The starting design is a 91-residue helical minibinder that lies against its target, an Fe-S protein, mainly through its second helix, with support from its third.

Target: MPDQIIKTPCVGLCSTVFGDRVCRGCKRFHHEIVNWNSYGEAEKRAVWLRLEQLLVQVMTAKLEVFDADKLRWQLTQRKIRFVANQSEYCWAYQLIARGARVITNVEAYGFVLLPEFRCWTLPDLRDAIDREFFLLSDAHYERYIAPSFLRDALGA

Starting design: SKKEAIKKLKKFRKEQKKFFKKIFKLVKDKKELKELFYNLYNSSDDEIYDAISYDNFGASEKEFKKNVEEYIKDKKEILKKYYEKAKEILQ

Binder helix 2 runs from the target's helix around Val34, across the loop containing Cys10, to the basic residues Arg81 and Arg98. Helix 3 covers target Val17 and Phe18. All structures here are computed, and all outcomes are predictions drawn from them, not measurements. Each mutant is made from the incumbent, the best design so far, and compared with it.

The first mutant has aspartate in place of binder Glu35, which rests on target Val34 and hydrogen-bonds to Asn37. Its predicted effect is to reduce binding. Asp35 keeps only the Val34 contact. Its shorter reach or poorer helix-forming tendency may be responsible, and the starting design remains the incumbent.

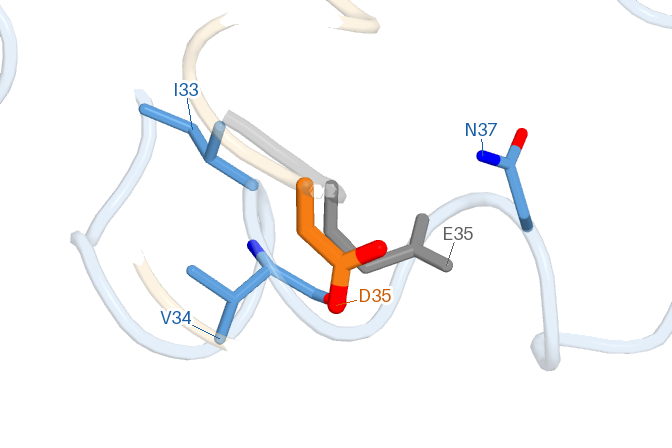
Aspartate (orange) in place of Glu35 (gray), with target Ile33, Val34 and Asn37 (blue). Throughout, dashed lines are the polar contacts of just the one model drawn; a bond that most other predictions lack is treated as absent in the text.

Next comes leucine in place of Phe57, a helix 2 residue with no consistent target contact. The modeled complex suggests much tighter binding, and this mutant becomes the incumbent. Leu57 settles against target Ile80 and Arg98, while binder Glu63 gains a salt bridge to target Arg101 and contact with Val102. The smaller, branched side chain probably fits where the ring could not.

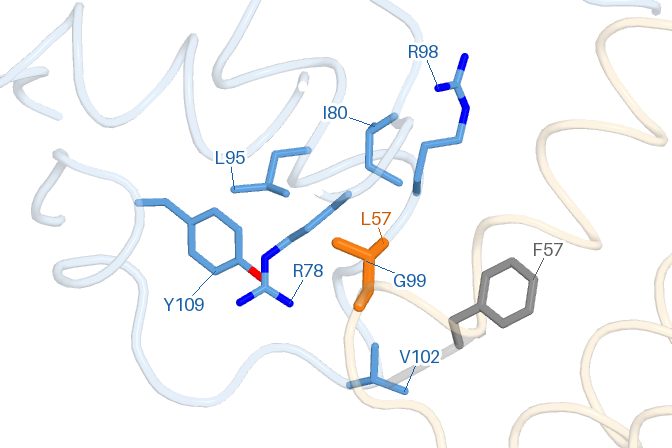
Leucine in place of Phe57 near target Ile80, Leu95 and Arg98, with the old binder laid onto the new pose.

Aspartate in place of Leu36 alters a side chain touching target Val17, His30 and Val34. Binding is predicted to stay about the same, and the change is not kept. Asp36 touches only Val17, so the leucine's wider packing appears dispensable.

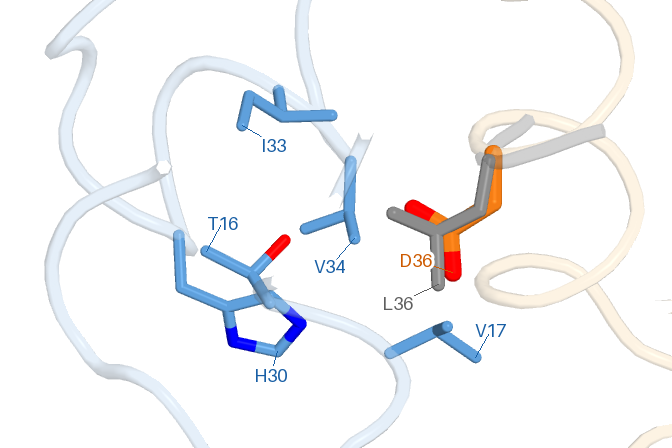
Aspartate in place of Leu36, with target Val17, His30 and Val34.

Tyrosine in place of Glu47 puts a ring where the incumbent only grazes target Val11 and Gly12. Binding is expected to deteriorate sharply. Tyr47 finds no stable partner; binder Leu40 loses target Cys14, and binder Glu63 loses both its contacts. The cost may be indirect, since the glutamate itself touches so little.

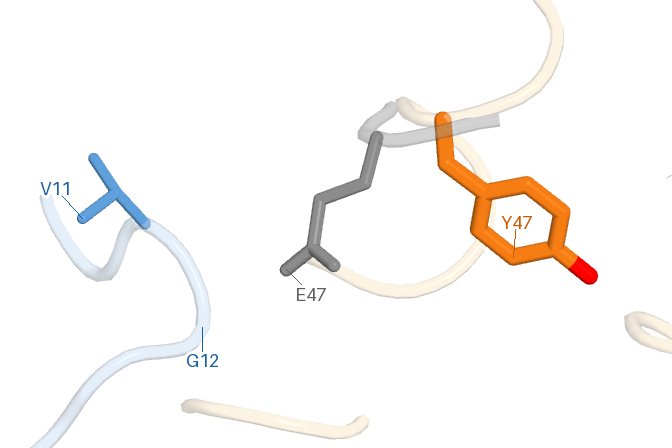
Tyrosine in place of Glu47, with target Val11 and Gly12.

On helix 3, phenylalanine goes in place of Lys85, which leans on target Phe18. This does essentially nothing to predicted binding, so lysine stays. The ring reaches both Val17 and Phe18, but binder Tyr82 loses contacts with target Leu13 and Cys14. Gains and losses may cancel.

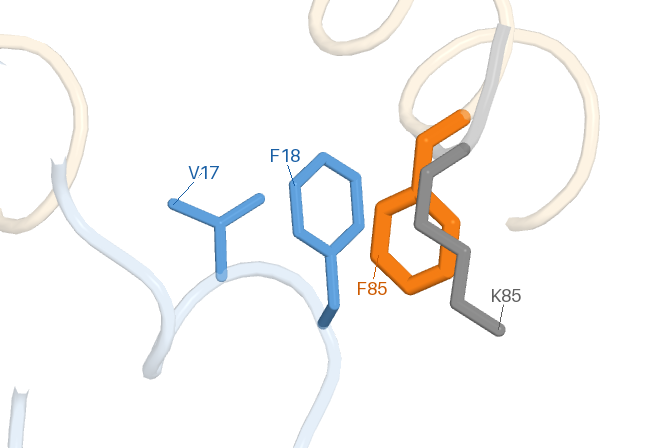
Phenylalanine in place of Lys85, with target Val17 and Phe18.

Another mutant has glutamate in place of Ser43, which sits against target Cys10 and Val11 and hydrogen-bonds to the Gly12 backbone. The model suggests far looser binding. Glu43 forms a salt bridge with target Arg81 but gives up the backbone bond, and binder Asn39 and Glu63 lose contacts too. A new charge pair apparently cannot substitute for a small hydroxyl group fitted closely to the loop.

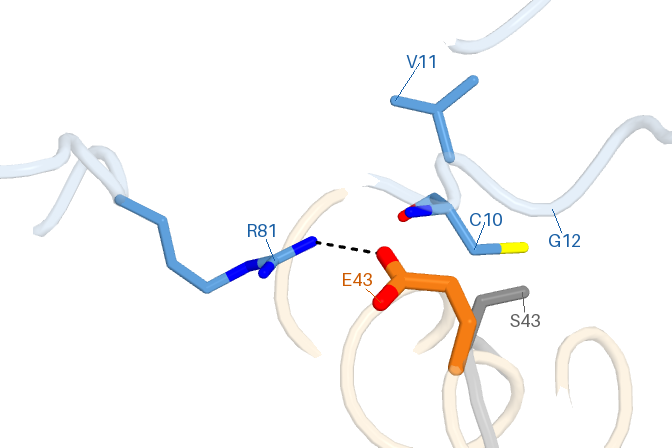
Glutamate in place of Ser43, with target Cys10, Val11, Gly12 and Arg81.

Phenylalanine in place of Glu47 returns to the position skimming target Val11 and Gly12. It is predicted to weaken binding. Phe47 makes no lasting contact, and nearby binder Asp50 loses its salt bridge to target Arg81. Both aromatic residues seem to disturb the surrounding interface without finding a surface of their own.

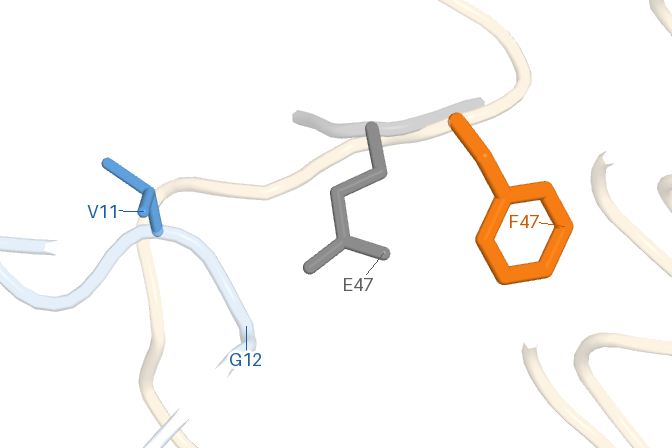
Phenylalanine in place of Glu47, with target Val11 and Gly12.

Serine in place of Glu63 shortens the side chain that pairs with target Arg101 and touches Val102. Computed binding persists nearly unchanged, and glutamate is retained. Ser63 merely brushes Val102, and binder Glu70 also loses its bridge to Arg101. These charge pairs apparently add little, so losing the Glu63 contacts is unlikely to explain the earlier setbacks.

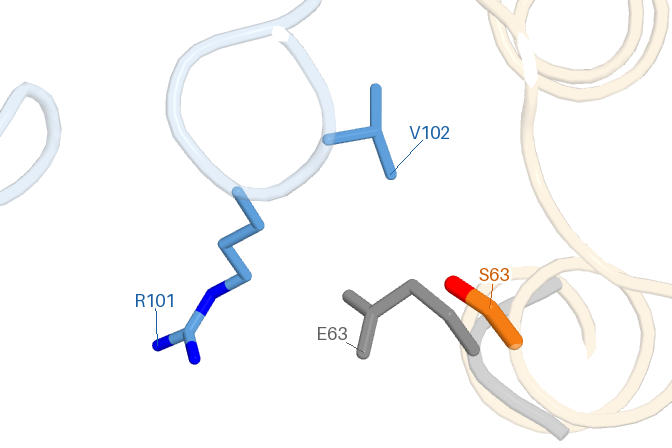
Serine in place of Glu63, with target Arg101 and Val102.

Phenylalanine now goes in place of Asp50, which forms salt bridges with target Arg81 and Arg98. The predicted effect is a large reduction in binding. The mutant cannot be placed reliably on the target, so its contacts are unknown. A bulky, uncharged ring is presumably a poor partner for the two arginines.

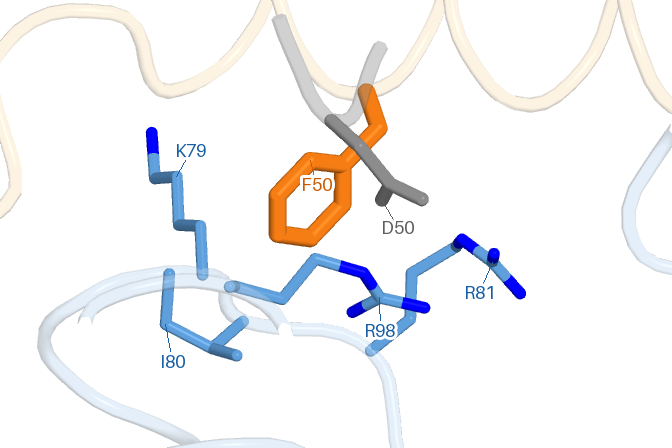
Phenylalanine in place of Asp50 near target Arg81 and Arg98, with the mutant laid onto the earlier design's pose.

Glutamine in place of Glu35 removes a charge beside target Val34 and Asn37. The modeled complex suggests no real difference in binding, and the incumbent stands. Gln35 preserves both the packing and the hydrogen bond, which implies that the charge is unnecessary.

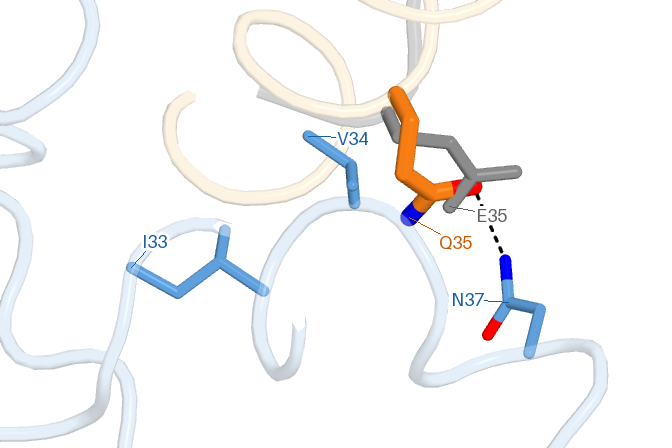
Glutamine in place of Glu35, with target Ile33, Val34 and Asn37.

Aspartate in place of Asn39 adds a charge where the binder hydrogen-bonds to target Thr8 and Arg28 and touches Cys10. Binding is predicted to hold level, so asparagine stays. Asp39 lies against Thr8 and Cys10 and forms a salt bridge with Arg28, perhaps an even trade for the amide's hydrogen bonds.

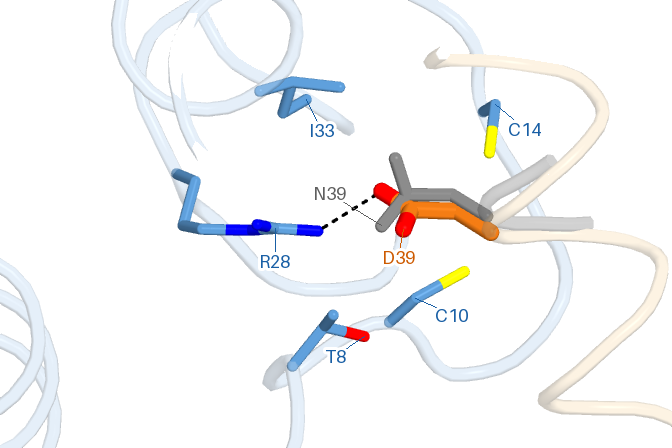
Aspartate in place of Asn39, with target Thr8, Cys10 and Arg28.

Isoleucine in place of Glu35 brings a nonpolar group to the site contacting target Val34 and Asn37. Binding is expected to remain much as it is, and the change is set aside. Ile35 meets target Ile33 and Val34 without bonding to Asn37. That bond thus seems replaceable by extra packing, which aspartate at this position does not supply.

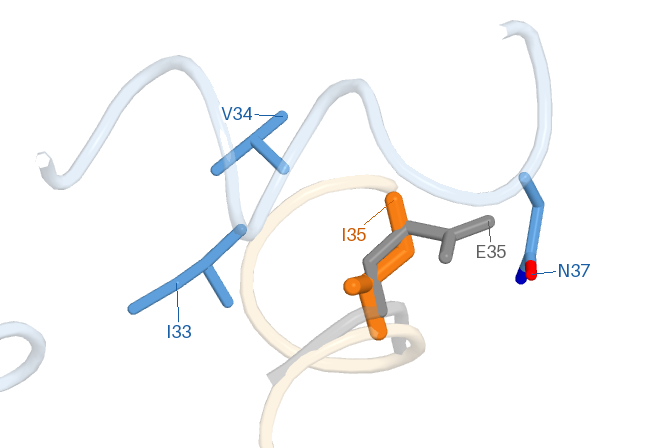
Isoleucine in place of Glu35, with target Ile33, Val34 and Asn37.

Leucine in place of Ile78 reshapes a helix 3 residue that scarcely reaches target Leu13. Its predicted effect is to improve binding, making this mutant the incumbent. Leu78 packs against target Leu13 and Phe18, and binder Lys85 regains target Val17, although binder Tyr82 lets go of Leu13. Moving the branch one carbon outward probably suits this hydrophobic surface, and leucine also favors a helix.

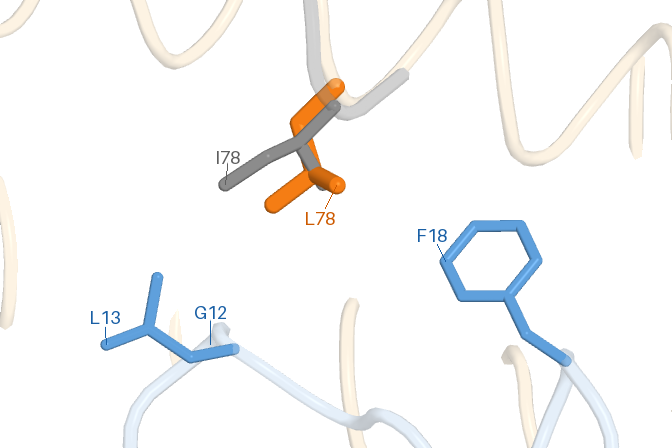
Leucine in place of Ile78, with target Gly12, Leu13 and Phe18.

Aspartate in place of Glu47 shortens the acid lying lightly against target Val11 and Gly12. The model suggests looser binding. Asp47 makes the same faint contacts, so they do not explain the result. Negative charge alone seems insufficient here.

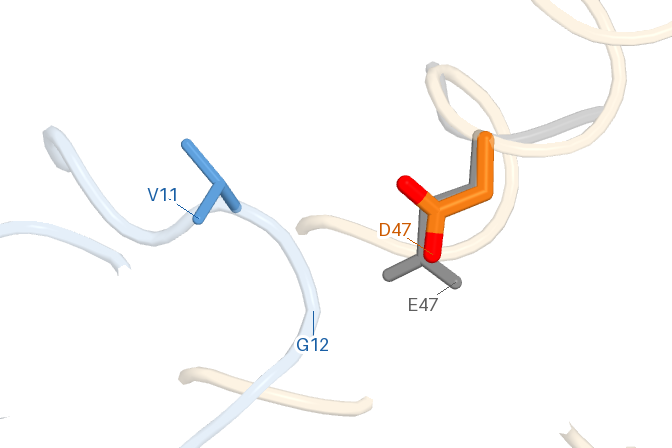
Aspartate in place of Glu47, with target Val11 and Gly12.

Isoleucine goes in place of Leu36, which in this incumbent touches target Val17, His30, Ile33 and Val34. Binding is predicted to be about equal, and leucine is retained. Ile36 exchanges His30 and Ile33 for target Cys14, again suggesting a tolerant position.

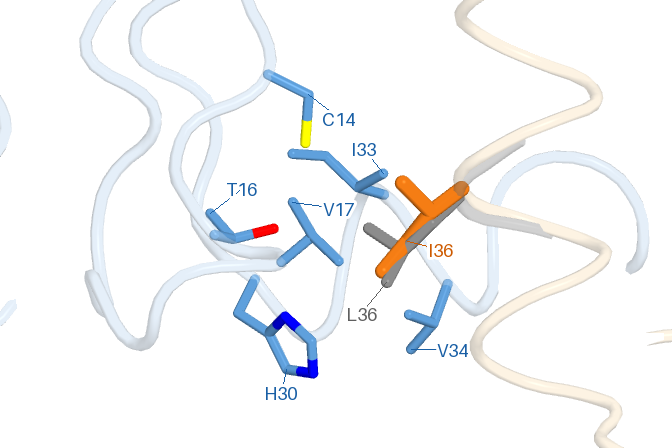
Isoleucine in place of Leu36, with target Cys14, Val17, His30 and Val34.

Leucine in place of Tyr38 removes a ring resting on target Asn37. Modeled binding stays essentially unchanged, and the change is not adopted. Leu38 hardly reaches Asn37, so that contact probably contributes little.

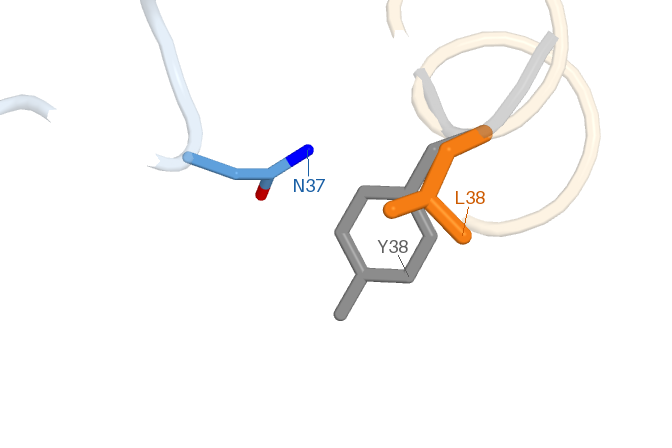
Leucine in place of Tyr38, with target Asn37.

The best design overall carries leucine in place of both Phe57 and Ile78. It is predicted to bind far better than the starting design, and its interface is modeled with confidence.

Final design: SKKEAIKKLKKFRKEQKKFFKKIFKLVKDKKELKELFYNLYNSSDDEIYDAISYDNLGASEKEFKKNVEEYIKDKKELLKKYYEKAKEILQ

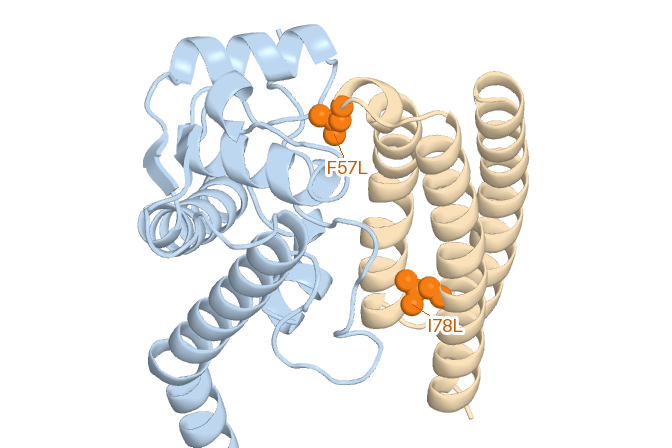
The final complex, with the target pale blue, the binder pale orange and the side chains that differ from the start as orange spheres.

For this target, the predictions favor well-fitted aliphatic side chains at two binder sites: leucine at 57 against target Ile80 and Arg98, and leucine at 78 against target Leu13 and Phe18. They also favor a polar center on helix 2, with a small hydrogen-bonding residue at 43 for the target's Gly12 backbone and an acid at 50 for its Arg81 and Arg98. Glutamate is preferred at 47, though its contacts do not show why.

Binder positions 36, 38, 39, 63 and 85 tolerate the changes tried without predicted benefit, and position 35 accepts glutamine or isoleucine. The predictions argue against aromatic rings at 47, 50 and 57, glutamate at 43, and shortening either Glu35 or Glu47 to aspartate.